User: The target is the ribonuclease P protein component from Pseudomonadota.

Target sequence: MGDQSPDVDQADHHFRDAYRLRKTDEYSSVFAFKRAIKGRYLIVHFRPNGGDTARLGVVVAKKLARRAVERNRIKRVVREGFRLQRGTLPALDMIVRLHRPLKDATRTSVHEDLSGLLRRLPG

Starting minibinder: QYDFKEDVKEFKKLLKKYREKGLSEKKMFKLFVKFMNEYFGFPYSPSAEPYYREFYKEFVKKVEAQE

This is the structural model for those sequences.
């Protein structure tokens, strides 16, 4: 009996990953374009991708978040904010980068910072 | 255009921290790759080397200009 259905998450993982930058050279290409906008905590580096949809990479320096669980939490907040707005974003490859510590910053503060930055993207 | 000014300052601090006189270009590039990994959070791969080489040249030039 195969009625113990596989978790739909496996199919969702494939679709969620379609909008992520994966290769190091893709990240380097965005940084080399030298366009960015700065928020309170985050920087969004970006370049046009010639395609139909926005794509996201997220980087969090070990200097700013020493523990892996902390870095992954920040990445998750950014990915969720991108996912919620993706349908309205221009076709840019973008890298969201933390540029200062999140001392007293809340999940809401980071989300608001990202939302403001995404509204400022050209296109 | 984003000029990486604050990032260049961080790379300069890393160079001072290691205090190695007479670093070869090979060792300097290795230090820059470490900087990109640990301070940018961006991992290296061989396919990205041309972009890293271009940035390395730019960062080294900008560190020297700040001196």
């Amino acid at each position: 009996m195969g009625d113990q259905s596989p978790d739909v998450d496996q199919a969702d993982h494939h679709f969620r990953d379609a909008y992520r930058l994966r290769k190091t050279d893709e990240y380097s290409s965005v940084f080399a374009f030298k366009r960015a906008i700065k928020g309170r905590y985050l920087i969004v580096h970006f370049r046009p991708n010639g395609g139909d949809t926005a794509r996201l990479g997220v980087v969090v320096a070990k200097k700013l978040a020493r523990r892996a669980v902390e870095r992954n939490r920040i990445k998750r907040v950014v990915r969720e904010g991108f996912r919620l707005q993706r349908g309205t974003l221009p076709a840019l490859d973008m890298i969201v980068r933390l540029h200062r510590p999140l001392k007293d910053a809340t999940r809401t503060s980071v989300h608001e910072d990202l939302s403001g930055l995404l509204r400022r993207l050209p296109g | 255009q984003y000029d990486f000014k604050e990032d260049v300052k961080e790379f300069k601090k890393l160079l001072k921290k290691y205090r190695e006189k007479g670093l070869s270009e090979k060792k300097m590039f290795k230090l820059f790759v470490k900087f990109m990994n640990e301070y940018f959070g961006f991992p290296y791969s061989p396919s990205a080397e041309p972009y890293y080489r271009e940035f390395y040249k730019e960062f080294v030039k900008k560190v020297e200009a700040q001196e």

Model: Every structure and effect on binding described here is computed, not measured.

User: The binder's Met36, in helix 2, has no steady target contact. True or false: Met36Phe is predicted to bind less tightly than the starting design.

Model: False; it is predicted to bind more tightly and becomes the running best. Phe36 makes no steady contact either, but binder Phe4 moves from target His45 to Phe31, suggesting an indirect effect through repacking.

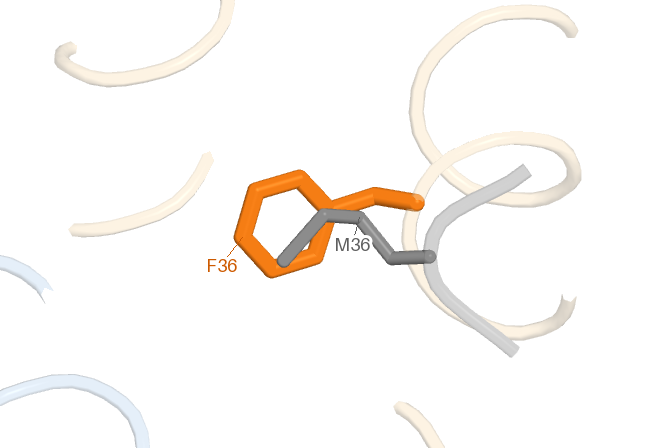
Met36Phe, old side chain gray and new orange, with no target residue (otherwise blue) close enough to draw. Throughout, dashed lines are the polar contacts of just the one model drawn; only those that persist from model to model count as bonds in the text.

User: Ser47, in helix 3, grazes target Asp25. Would you estimate that Ser47Gly strengthens, weakens or preserves binding?

Model: Preserves it, by this estimate, so the running best stays. Glycine grazes the same residue, suggesting the hydroxyl adds little.

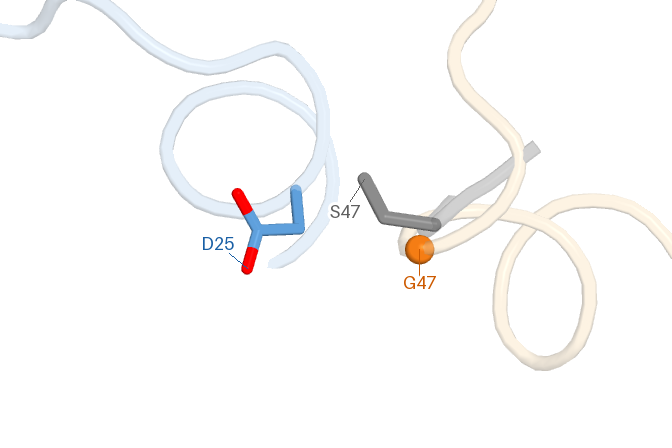
Ser47Gly beside target Asp25.

User: Ala48, in helix 3, rests against target Thr24 and Asp25. Is Ala48Ile predicted to bind tighter or looser than the running best?

Model: Far looser. Isoleucine keeps both partners, but binder Phe4, Pro43 and Phe55 lose contacts. Its branched bulk probably displaces the binder.

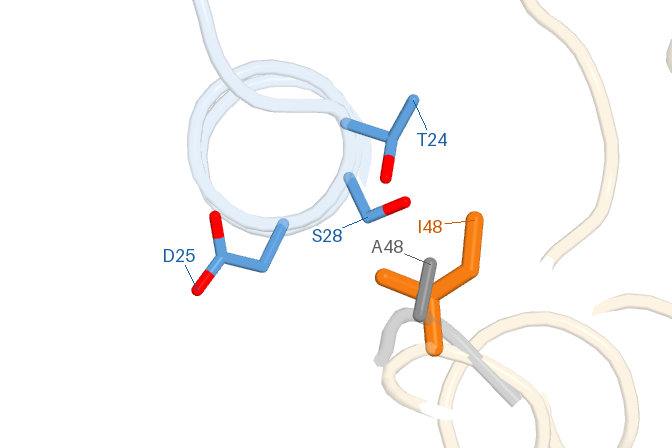
Ala48Ile with target Thr24, Asp25 and Ser28.

User: Loop residue Pro43 hydrogen-bonds through its backbone to target Thr24, and Glu58, in helix 3, salt-bridges target Lys34. Would you expect Pro43Ala/Glu58Lys to bind weaker or stronger?

Model: Much weaker, most likely; no reliable bound arrangement emerges. Lysine may repel target Lys34 and alanine may loosen the loop, but their effects cannot be separated.

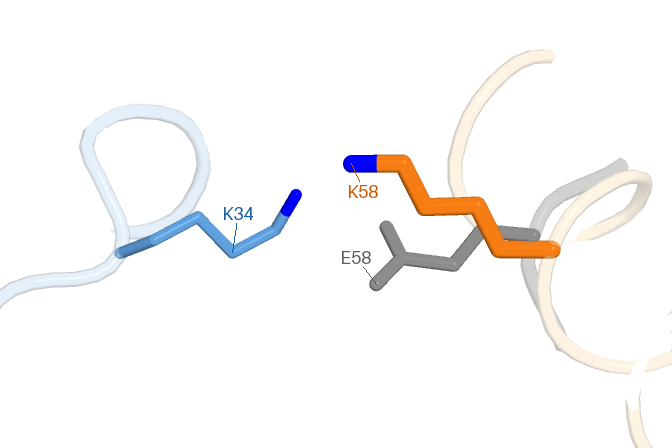
Glu58Lys near target Lys34, laid onto the earlier design's pose.

User: Loop residue Tyr2 pairs backbones with target Lys34, touches Ala36 and His45, and hydrogen-bonds to Arg97. Binder Tyr39, in helix 2, skims target Ala61 and Arg97. True or false: Tyr2His/Tyr39Trp lowers predicted affinity.

Model: True, and greatly. The binder cannot be placed with confidence. Histidine may cover the target's strands poorly, though the bulky tryptophan could also be responsible.

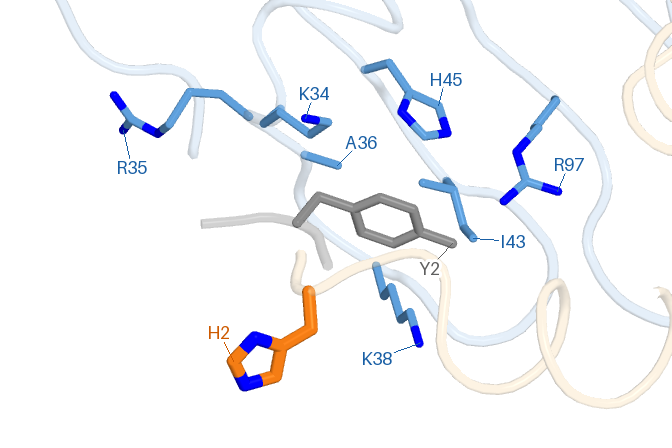
Tyr2His laid onto the earlier pose, near target Lys34, Ala36, His45 and Arg97.

User: Does Tyr39Asn, replacing that same lightly engaged tyrosine, strengthen, weaken or preserve binding?

Model: Strengthens it, by prediction, and it joins Met36Phe in the running best. Asn39 hydrogen-bonds to target Lys63 and, through its own backbone, to Arg97, while binder Glu6 regains a salt bridge with target Lys38. A small polar amide plausibly suits these charged neighbors better than a ring.

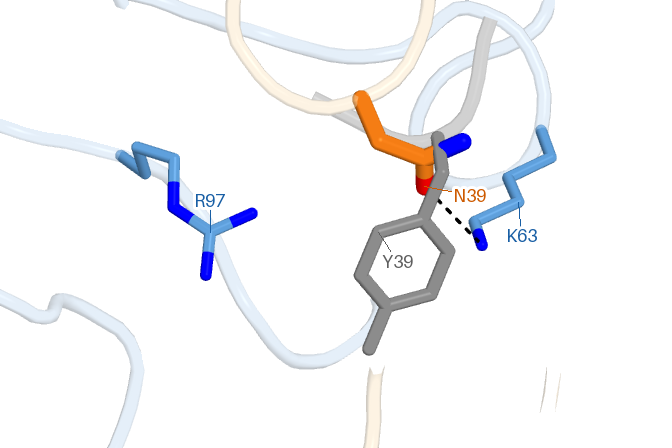
Tyr39Asn with target Lys63 and Arg97.

User: Pro43 now touches target Thr24 and Tyr27, while Tyr51, in helix 3, lies against target Thr24, Asp25 and Ser28. Is Pro43Asp/Tyr51Met a tighter or looser binder?

Model: Far looser in the prediction, with no dependable placement. Losing the loop's stiffness, the tyrosine's broad face or both could explain it.

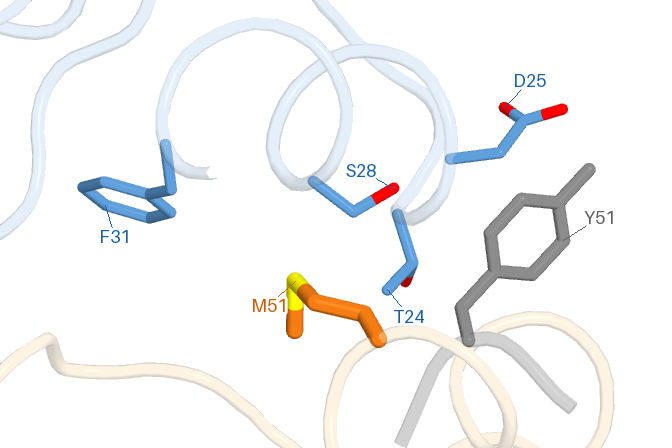
Tyr51Met with target Thr24, Asp25, Ser28 and Phe31.

User: Phe40, in helix 2, presses against target Phe31 and Arg97. Would Phe40Glu bind weaker or stronger?

Model: Much weaker is the expectation, and its position on the target is uncertain. Glutamate could in principle pair with arginine, but this spot appears to need nonpolar packing.

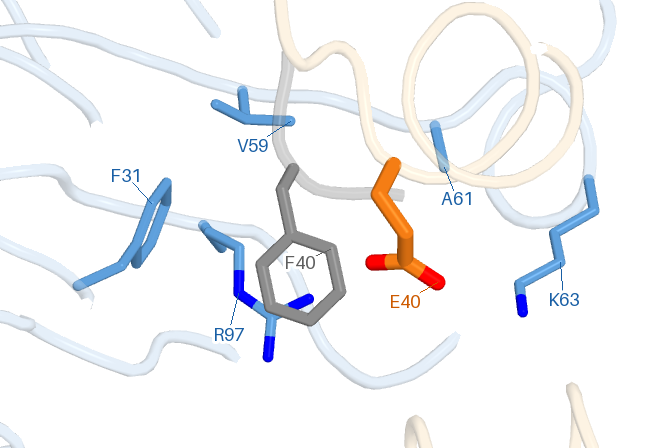
Phe40Glu laid onto the earlier pose, near target Phe31, Val59 and Arg97.

User: Loop residue Phe4 contacts target Phe31 and Lys34, and binder Glu58 pairs with that lysine. True or false: Phe4Met/Glu58Arg is predicted to bind less tightly.

Model: True, by a wide margin, with no trustworthy complex. Both variants putting a positive charge at 58 fare badly, which fits repulsion, but neither isolates it.

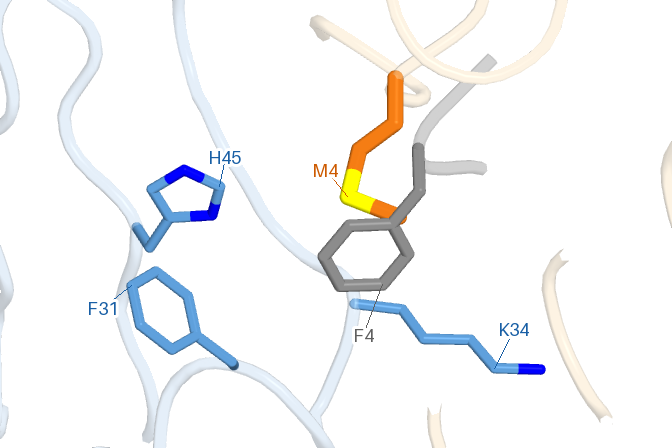
Phe4Met with target Phe31, Lys34 and His45.

User: What is your estimate for Pro43Tyr alone, given proline's contacts with target Thr24 and Tyr27?

Model: It greatly weakens predicted binding. Tyr43 only brushes target Thr24, without the backbone hydrogen bond, and binder Glu38 loses target Ala61 and Lys62. Proline's compact, rigid ring probably shapes the loop to fit.

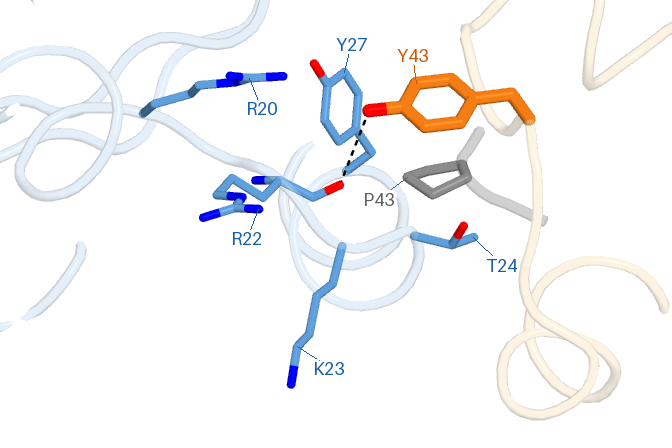
Pro43Tyr with target Arg22, Lys23, Thr24 and Tyr27.

User: Glu10, in helix 1, salt-bridges target Lys63, and the binder's loop residue Phe42 nestles among target Thr24, Tyr27, Ser28 and Phe31. Is Glu10Leu/Phe42Tyr tighter or looser?

Model: Far looser, as modelled. Leu10 loses the salt bridge, while Tyr42 keeps most of the packing and hydrogen-bonds to target Ser28. Either the missing charge or the cost of burying a hydroxyl may be responsible.

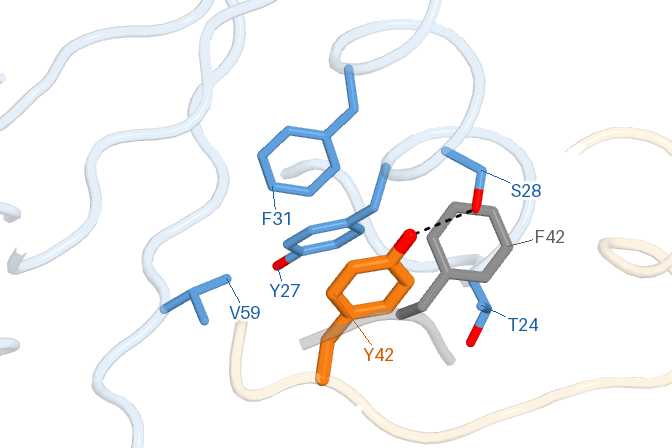
Phe42Tyr with target Thr24, Tyr27, Ser28, Phe31 and Val59.

User: Tyr2 now spans target Lys34, Arg35, Ala36, Ile43 and His45. Would Tyr2Asn bind weaker or stronger?

Model: Much weaker, the prediction says, with no convincing docking. Asparagine is probably too small and polar to cover that surface.

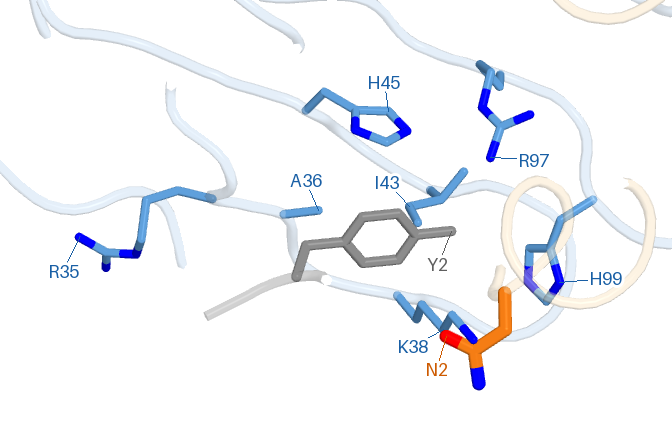
Tyr2Asn laid onto the earlier pose, near target Arg35, Ala36, Ile43 and His45.

User: Phe40Gln/Pro43Ser replaces the ring on target Phe31 and Arg97 and the proline on target Thr24 and Tyr27. True or false: predicted binding is less tight.

Model: True, far less, and the binder's placement is unresolved. Single substitutions at both positions also fare badly, so lost packing and a slacker loop may both contribute.

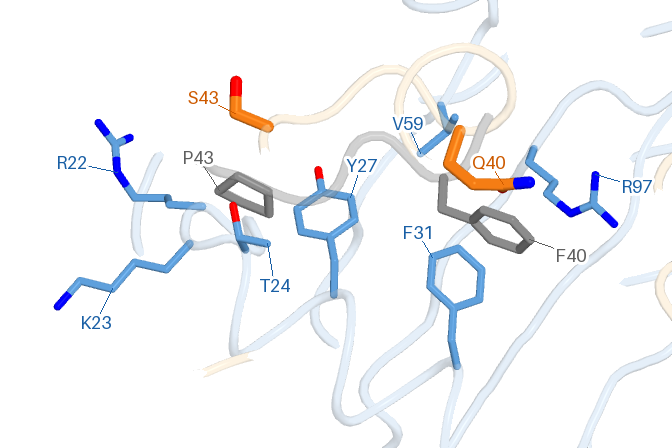
Phe40Gln/Pro43Ser with target Thr24, Tyr27, Phe31 and Arg97.

User: Glu10 pairs with target Lys63, and Phe55, in binder helix 3, covers target Ser28, Phe31 and Ala32. Does Glu10Asp/Phe55Trp strengthen, weaken or preserve binding?

Model: Preserves it, by this estimate, so neither substitution is kept. Asp10 retains the salt bridge and Trp55 hydrogen-bonds to target Ser28, but binder Glu38 loses target Ala61 and Lys62. Gains and losses may cancel.

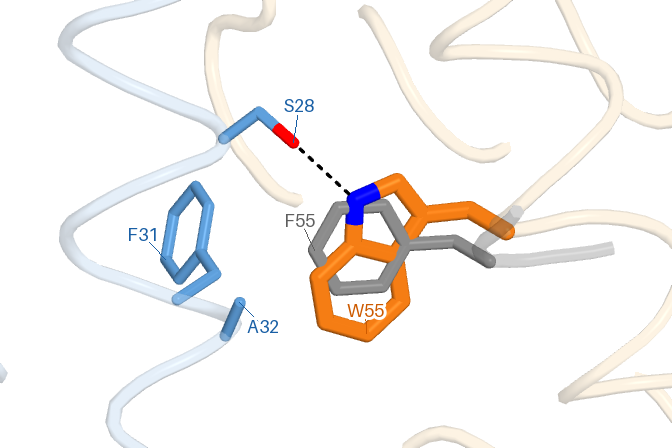
Phe55Trp with target Ser28, Phe31 and Ala32.

User: Tyr2Leu replaces the ring lying across target Ala36, Ile43 and His45. Tighter or looser?

Model: Predicted to be far looser, without a credible bound position. Since leucine fails like asparagine, hydrophobicity alone seems insufficient; tyrosine's flat ring, reach or hydroxyl may matter.

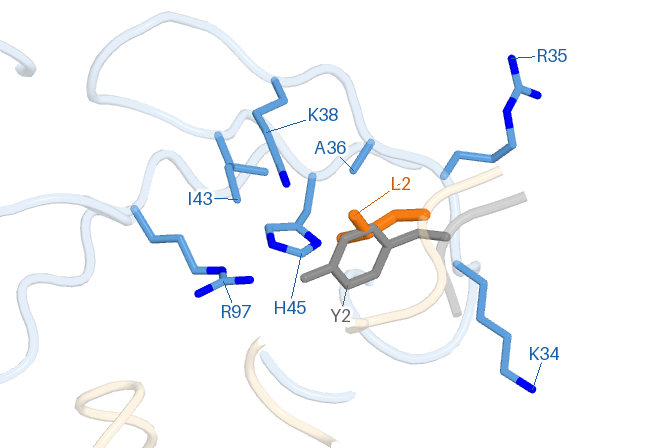
Tyr2Leu with target Lys34, Ala36, Ile43 and His45.

User: Phe55 sits on target Ser28, Phe31 and Ala32, while Gln66, in binder helix 3, has no steady contact. Would Phe55Trp/Gln66Leu bind weaker or stronger?

Model: Stronger, by prediction, and it becomes the running best. Trp55 again hydrogen-bonds to target Ser28 while covering Phe31 and Ala32. Binder Glu38 gains a hydrogen bond to target Lys63's backbone, though binder Pro43 loses its bond to target Thr24. Leu66 has no steady contact but may stabilize its helix; neither substitution can take sole credit.

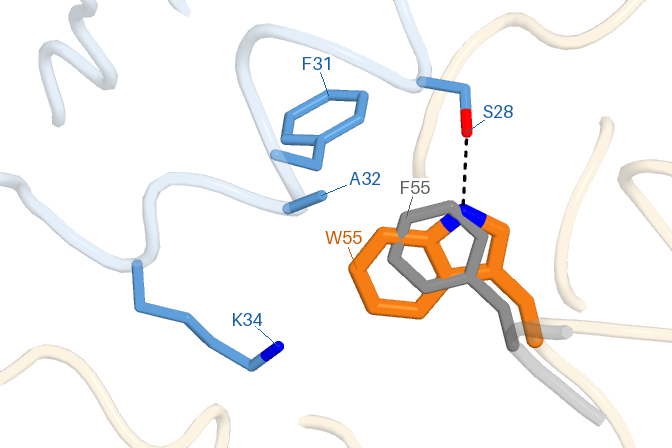
Phe55Trp with target Ser28, Phe31, Ala32 and Lys34.

User: Phe42 touches target Thr24, Tyr27, Ser28 and Phe31; Ser45, in the same binder loop, has no steady partner. True or false: Phe42Ile/Ser45Gly is predicted to bind less tightly.

Model: True, so it is not kept. Ile42 loses target Thr24 but retains the others. A smaller side chain may fill the site less well, or glycine may make the loop too flexible.

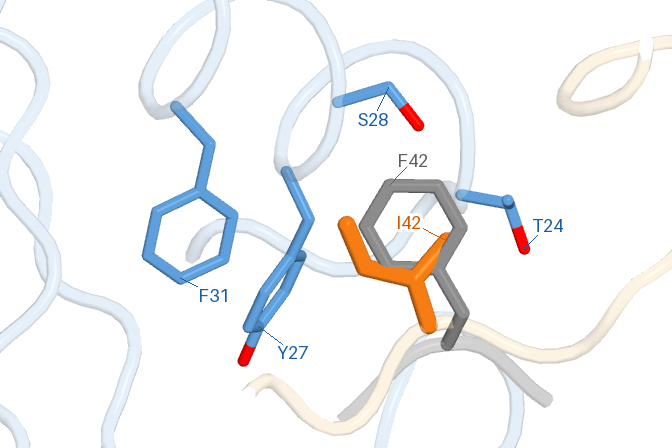
Phe42Ile with target Thr24, Tyr27, Ser28 and Phe31.

User: Which design is best overall, and what does this target want?

Model: Met36Phe/Tyr39Asn/Phe55Trp/Gln66Leu, with a confidently modelled interface and far better predicted binding than the start.

Final sequence: QYDFKEDVKEFKKLLKKYREKGLSEKKMFKLFVKFFNENFGFPYSPSAEPYYREWYKEFVKKVEALE

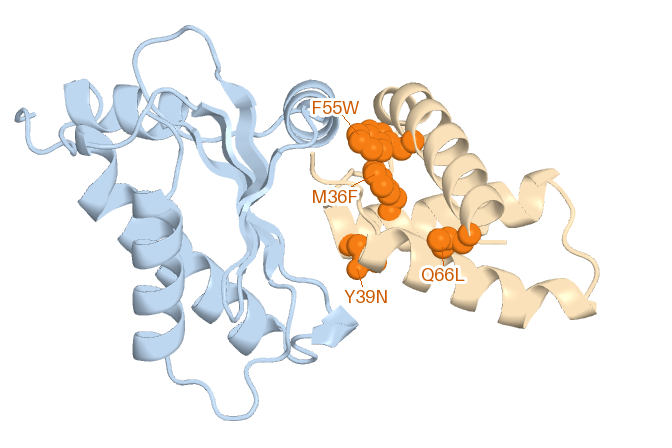
The final complex, target pale blue and binder pale orange, with substituted side chains as orange spheres.

The predictions favor aromatic binder residues around target Phe31: phenylalanines at 4, 40 and 42, and tryptophan or phenylalanine at 55. They also favor Tyr2 across the target's strands, and rigid Pro43 and small Ala48 against target Thr24, with binder Tyr51 alongside.

Around that core, the favored design meets positive charges with acidic or polar groups: Asp7 for target Arg97, Glu10 and Asn39 for target Lys63, and Glu58 for target Lys34. Away from the interface, binder Phe36 appears to help indirectly.

The predictions disfavor asparagine or leucine at binder position 2, glutamate at 40, tyrosine at 43 and isoleucine at 48. A positive charge at 58 or a lost charge at 10 also looks risky, though that evidence comes only from paired substitutions.